Antibody swaps against amicyanin

The target is amicyanin from Rhodanobacter, possibly a single domain of it: MKKTMTLPNIRRYGMSCMTACLWLLSATFSVQASTPTQGVDISKMAFRPGDMTVKPGTKVTWTNRDQIPHTVTSKDKGGVLTSQGLDTGDSYSYTFTQPGDYVYFCTVHPFMIGVVHVRK

The starting antibody Fv, with each chain numbered sequentially: VH: QVQLVQSGGGLVQPGGSLRVSCAASGFTLDDYVMDWVRQAPGKGFEWVGRSISYLDESTTEYAASVRGRFTISRHTSEDLLYLELNTVKTEDTAVYFCARISFKNYGKDYPPNYSGIWGQGTMVTVSS VL: DIQMTQSPSSVSASVGDRVIITCRASQGIVYLLAWYQQKPGRAPRLLIYDASNLESGVPSRFSGRGSGTEFTLTINSLQPEDFATYYCQQYLRTPWTFGGGTKVEIK

Predicted complex (target, then binder):
């Protein structure tokens, strides 16, 4: 349903009684901000950046730039980050909606650690 | 019994070289990520470097204070880890510890990046 | 580099006392912090990992708290074997950095 708009009870001096009701009903687009996006490169055995802060609603995309496989996996069991193995050039994305601190690592190289801080 | 037994060390003049050794017992060294950590007399700890057995030696990590001067290597068939100290300075004087970090494949769980298994320490004194 | 600052540098205490040691990180490390005990001439002993989890074999009188930038180690009833130096360590990012230590001495 197009949200919009009612034509208004707006009066204008100088308009005849039938002047279009188009007048002040410009379609005010509430420009929905596009989904914010942020990138993380996986290169040289590290997440780059390894520490980032985003707002709720941000889509984060990890891209493997190394010639060996990596994963993006939540530290906490049952966590939201659960990538498959990422070969060179592969990507994994997740949209963060809940505030909090999200610690993750690579299951192939478990000392590779990253964190996403989700803050209003 | 899992343990790390260290040897080597001693007195060395500034600009000199020496090697400290770390022997794994009760486990296979090649299966683990290993660190060197040092403690200057009366001071806290400083991480020195990390050896990852299943990766190219070009990925061996070093603290900025020792990069280019120290080399970590392994003799994997003998379960030995080495730290070679070259071009040493007086600020390199410390007890050097090897530490076992994590199994190379810790399953799907997050492994420790801290250590419950340390060698006994080896004193290196840099003095003229 | 993430700097770790411990306080106090030393404390004199008696058996049975409650001792609190503080560690502060120069930037947020979430809960990625360990506590170690070290006696003279010995290797460190791991006590606490992930800020609050007791290592196997460590007595329950030891506890850890904190997240972000401020962390504490508490010894609830000091025992004779607890006179030692205590260190924190962060492991969010290399270089792995340690606090300067807190020496717990007999009064």

All structures and effects on binding described here are computational predictions, not measurements.

Step 1. In the light chain, L:D50 forms a salt bridge with target K75 (antibody residues carry L: or H:, target residues no prefix). What does the swap L:D50G do?

Prediction: The modelled interface deteriorates sharply, and the antibody can no longer be placed reliably on the target. Glycine has no carboxylate to pair with the lysine, so the salt bridge is probably an important anchor. The starting design remains the reference, the best design so far, on which each step builds.

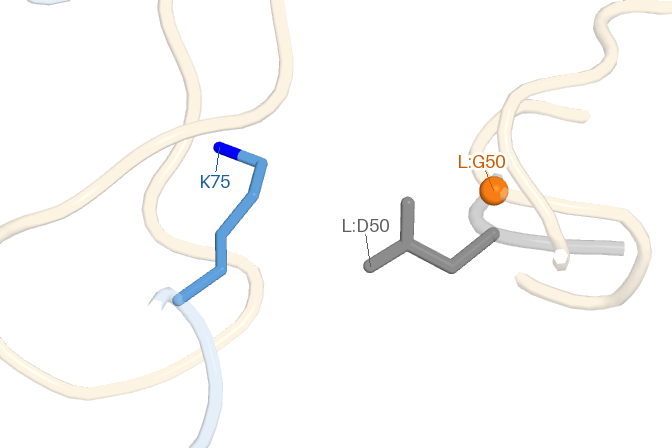
L:D50G beside K75, with the old side chain in gray, the new residue in orange and the target in blue. In every panel, a dashed line is a polar contact in that particular model; the discussion ignores those that don't recur across predictions.

Step 2. In the heavy chain, H:Y54 lies against H109, H:L55 touches M45 and H109, and H:K108 grazes F105 and T107. How does H:Y54M/H:L55D/H:K108D fare?

Prediction: Predicted binding is stronger, and this becomes the reference. In a shifted pose, H:M54 rests on F111, H:D55 hydrogen-bonds to H109, and H:D108 has no lasting contact. Offering the histidine a polar partner and the phenylalanine a flexible nonpolar one may help, though no swap can be credited alone.

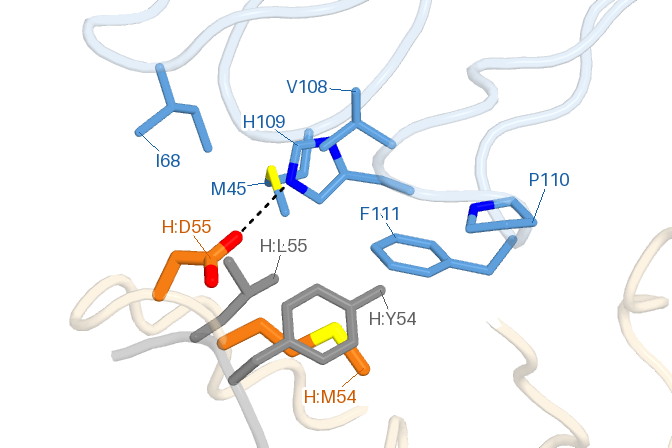
H:Y54M/H:L55D with target M45, I68, H109 and F111.

Step 3. H:V33, in CDR-H1, touches F111. What follows from H:V33P?

Prediction: The modelled interface improves, and the proline is carried forward. It still touches F111, while H:N113 loses a hydrogen bond to that residue's backbone, so the contacts do not explain the gain. The compact, rigid ring may hold the loop in a favorable shape.

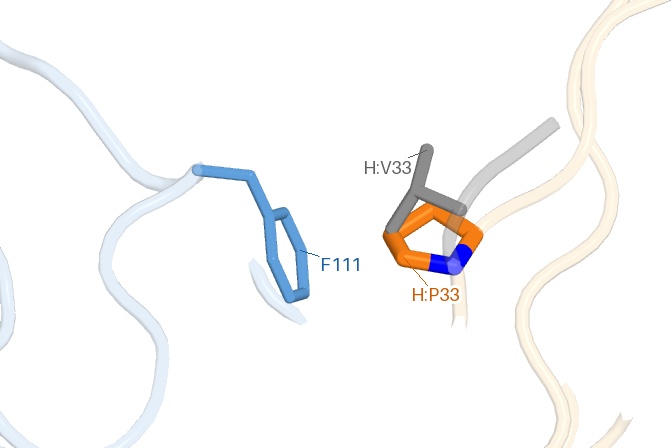
H:V33P next to target F111.

Step 4. H:F103, in CDR-H3, sits against P110 and F111. What is the effect of H:F103A?

Prediction: Predicted binding is much weaker, so the reference stands. Alanine only brushes P110, the pose moves, and CDR-H2 loses contacts with F111, H109 and I68. The phenyl ring likely supplies a broad nonpolar surface that also steadies the neighboring loop on the target.

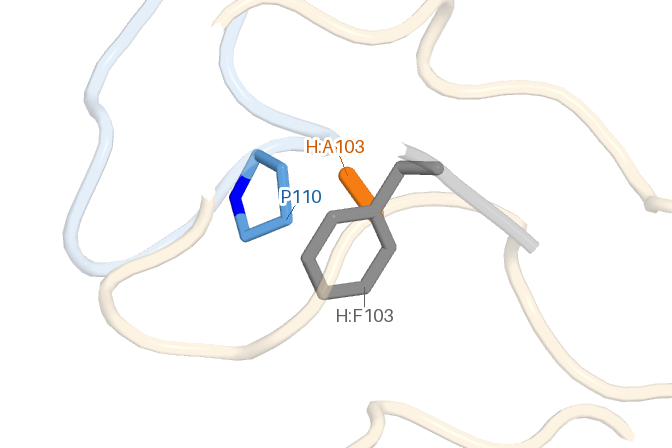
H:F103A near target P110, with the earlier antibody superimposed on the new pose.

Step 5. H:F103 meets P110 and F111, L:L32 meets V103 and I113, and L:Y91 rests on I113. What happens with H:F103Y/L:L32F/L:Y91L?

Prediction: The modelled interface deteriorates greatly, and the swaps are dropped. H:Y103 and L:F32 keep the same partners, but L:L91 has no stable contact, and L:Y31 loses both its contact with K75 and its hydrogen bond to D76. A loosened light chain may be the cause, although the swaps cannot be judged separately.

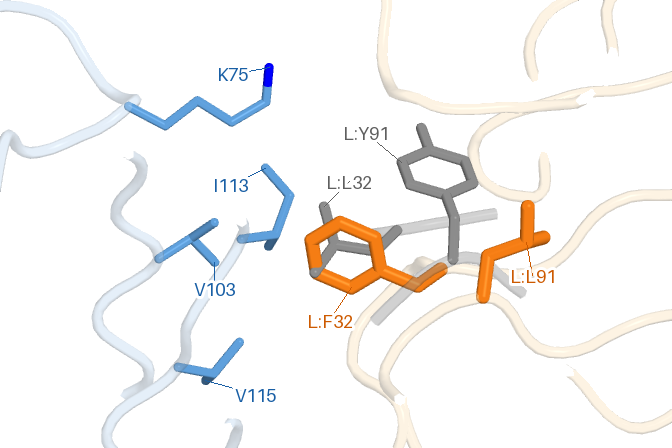
L:L32F/L:Y91L with target K75, V103, I113 and V115.

Step 6. H:T59, in CDR-H2, touches K44, while H:F103 covers P110 and F111. How does H:T59I/H:F103V compare with the reference?

Prediction: Predicted binding is far weaker, and neither swap is kept. H:I59 reaches M45 as well as K44, but H:V103 holds only P110. H:M54 moves from F111 to M45 and I68, and the H:D55 bond to H109 disappears. The resemblance to step 4 suggests that losing the aromatic ring matters, without clearing H:T59I.

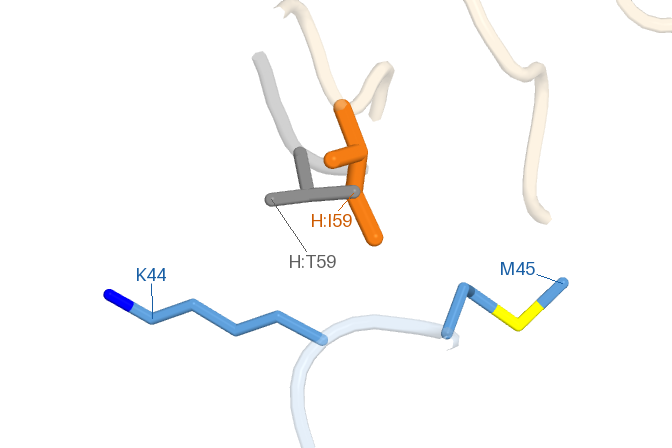
H:T59I beside target K44 and M45.

Step 7. H:P33 contacts F111, and H:P112, in CDR-H3, contacts F111 and I113. What does H:P33L/H:P112F do?

Prediction: The modelled interface deteriorates markedly, so both prolines stay. H:L33 still meets F111, while H:F112 spreads across K75, F105, P110 and I113. H:D108 gains a salt bridge with K77, but CDR-H2 gives up contacts with M45, H109 and I68. Extra bulk at either position may push that loop out of place.

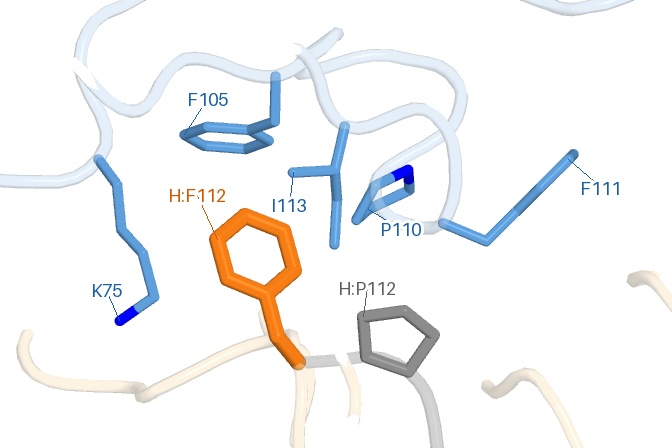
H:P112F among target K75, F105, P110, F111 and I113.

Step 8. Also in CDR-H3, H:K104 skims P110 and H:Y106 leans on T107. What comes of H:K104I/H:Y106V?

Prediction: Predicted binding is about the same, and the reference is retained. H:I104 finds no regular partner, H:V106 touches F105, and H:P112 comes away from F111 and I113. The gain and losses may roughly cancel.

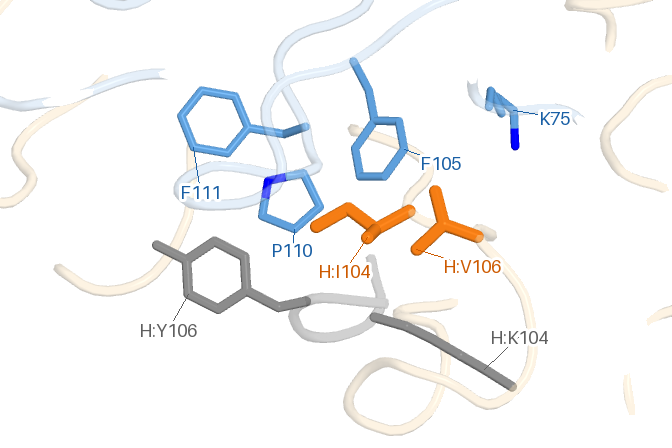
H:K104I/H:Y106V with target K75, F105, P110 and F111, the earlier antibody overlaid on the new pose.

Step 9. L:Y31, in CDR-L1, lies against K75, D76 and V103 and hydrogen-bonds to D76. How does L:Y31G fare?

Prediction: Predicted binding is much weaker, and the tyrosine stays. Glycine makes no lasting contact, the pose shifts, and losses extend to L:L32 on V103 and H:D55 on H109. By combining ring packing with a hydrogen bond, tyrosine probably helps orient the whole antibody.

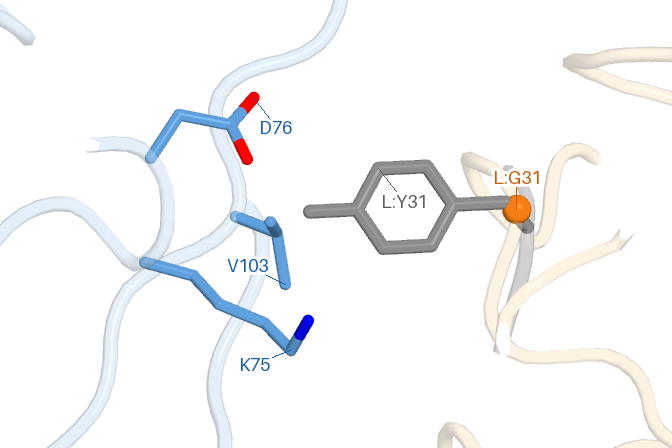
L:Y31G with target K75, D76 and V103.

Step 10. Starting again from L:Y31 and its contacts with K75, D76 and V103, what does L:Y31S do?

Prediction: The modelled interface deteriorates, leaving the reference in place. Serine has no steady hold on the target. L:L32 leaves I113 and L:L92 leaves D51, although L:R93 gains packing against D51. A hydroxyl alone seems insufficient without the reach and surface of the ring.

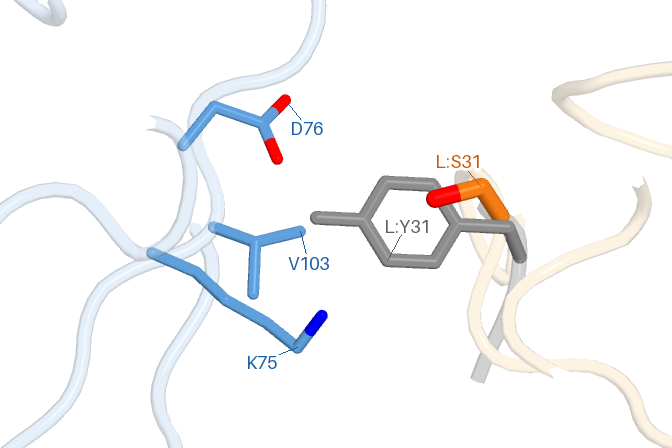
L:Y31S with target K75, D76 and V103.

Step 11. H:P112 rests on F111 and I113. What is the effect of H:P112L?

Prediction: The modelled interface holds roughly level, and the swap is not adopted. Leucine only grazes K75, P110, F111 and I113, while H:N113 regains its hydrogen bond to the F111 backbone. That bond may offset the looser packing.

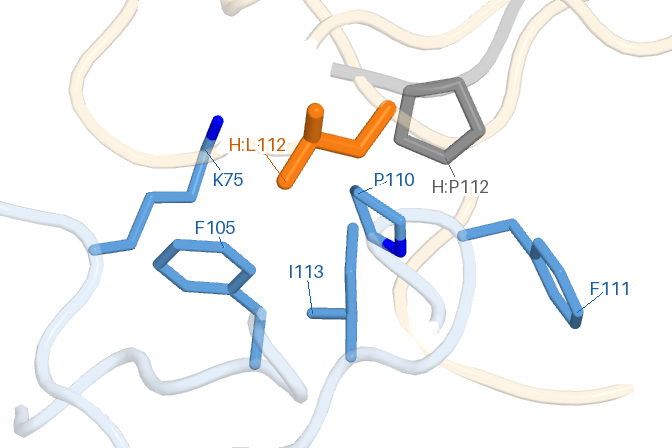
H:P112L among target K75, F105, P110, F111 and I113.

Step 12. H:E57, in CDR-H2, touches I68 and sits near D66, which is also negatively charged. H:S102, in CDR-H3, has no stable target contact. What happens with H:E57L/H:S102D?

Prediction: Predicted binding is stronger, making this the new reference. H:L57 lies against M45, D66 and I68, H:D102 still lacks a regular partner, and L:Q27 gains a hydrogen bond to D51. Trading charge repulsion for nonpolar packing is a plausible reason, though an indirect effect of H:S102D cannot be excluded.

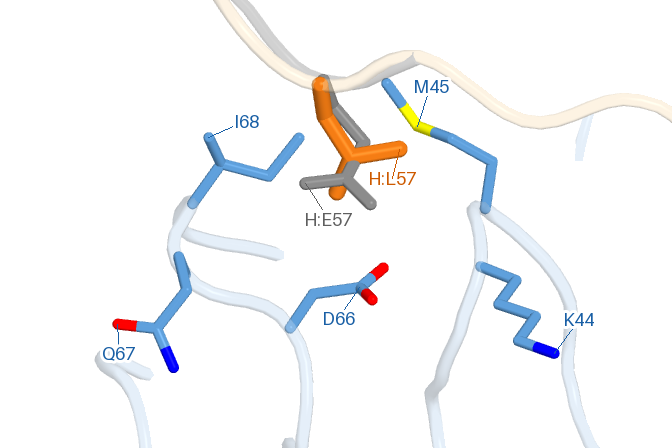
H:E57L with target K44, M45, D66, Q67 and I68.

Step 13. H:P33 sits against F111. What follows from H:P33T?

Prediction: The modelled interface deteriorates steeply, and proline is retained. Threonine still touches F111, but H:M54 moves from F111 to H109, H:D55 loses its hydrogen bond, and H:L57 leaves M45. A polar residue without proline's backbone constraint may disturb the seating of CDR-H2.

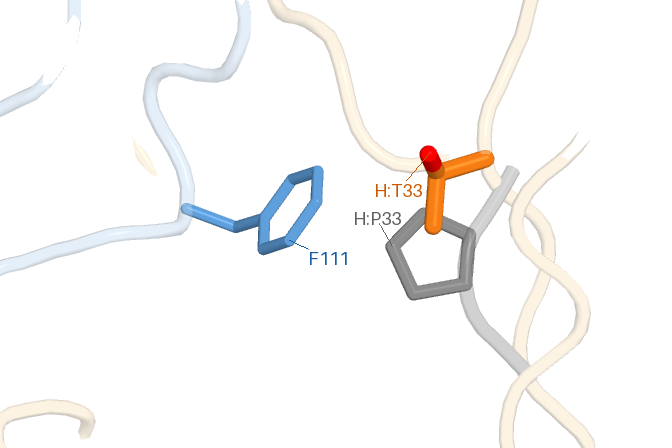
H:P33T next to target F111.

Step 14. With H:P33 again resting on F111, how does H:P33F fare?

Prediction: Predicted binding is far weaker, so the reference stands. The new ring touches F111, but the pose shifts, H:I52 parts from M45, and H:D55 loses I68 and H109. Phenylalanine is probably too bulky here. Every residue tried at this position touches F111, which suggests that size and loop shape matter more than the contact itself.

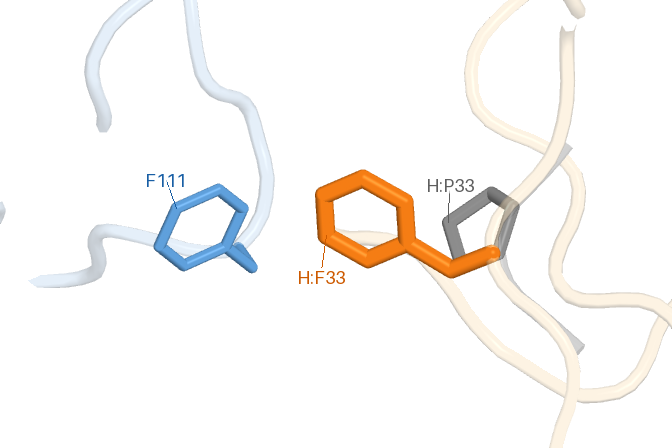
H:P33F beside target F111, with the earlier antibody superimposed on the new pose.

Step 15. H:N113, in CDR-H3, makes no persistent target contact in the reference. What does H:N113V do?

Prediction: Predicted binding is essentially unchanged, and the swap is not kept. Valine also finds no lasting partner, so this side chain probably contributes little in the current pose.

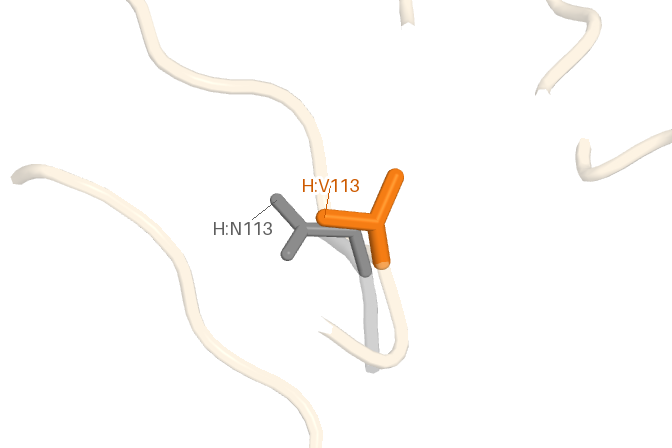
H:N113V, with no target residue near enough to show.

The best design is the reference from step 12, carrying H:V33P/H:Y54M/H:L55D/H:E57L/H:S102D/H:K108D. Its predicted binding is far stronger than that of the starting antibody, and its interface is modelled with confidence.

Its sequence: VH: QVQLVQSGGGLVQPGGSLRVSCAASGFTLDDYPMDWVRQAPGKGFEWVGRSISMDDLSTTEYAASVRGRFTISRHTSEDLLYLELNTVKTEDTAVYFCARIDFKNYGDDYPPNYSGIWGQGTMVTVSS VL: DIQMTQSPSSVSASVGDRVIITCRASQGIVYLLAWYQQKPGRAPRLLIYDASNLESGVPSRFSGRGSGTEFTLTINSLQPEDFATYYCQQYLRTPWTFGGGTKVEIK

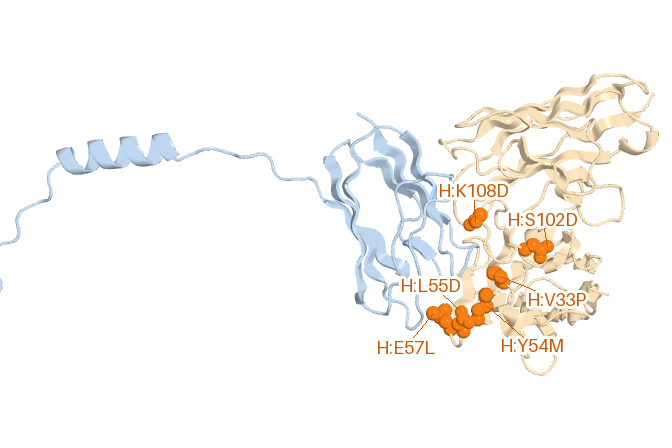
The final complex, with amicyanin in pale blue, the antibody in pale orange and the side chains changed from the start as orange spheres.

Against this target, the predictions favor a close nonpolar fit around P110 and F111: compact, rigid H:P33 and aromatic H:F103, supported by H:I52 and H:M54. Nearby, they favor a hydrogen-bond partner for H109 (H:D55) and an uncharged, hydrophobic side chain beside M45, D66 and I68 (H:L57), although these residues and H:M54 all arrive in combined swaps. In the light chain, they favor acidic L:D50 opposite K75 and the ring and hydrogen bond of L:Y31 at D76. The best model also has L:V30 and L:L32 covering V103, and L:R93 pairing with D51.

The changes to avoid, by these predictions, are removing the charge of L:D50, shrinking L:Y31 or H:F103, and putting a polar or bulky residue in place of H:P33. There appears to be more freedom at H:K104, H:Y106 and H:N113, and H:P112 tolerates leucine. New contacts are not favored when they come at the cost of the hold that CDR-H2 has on the target.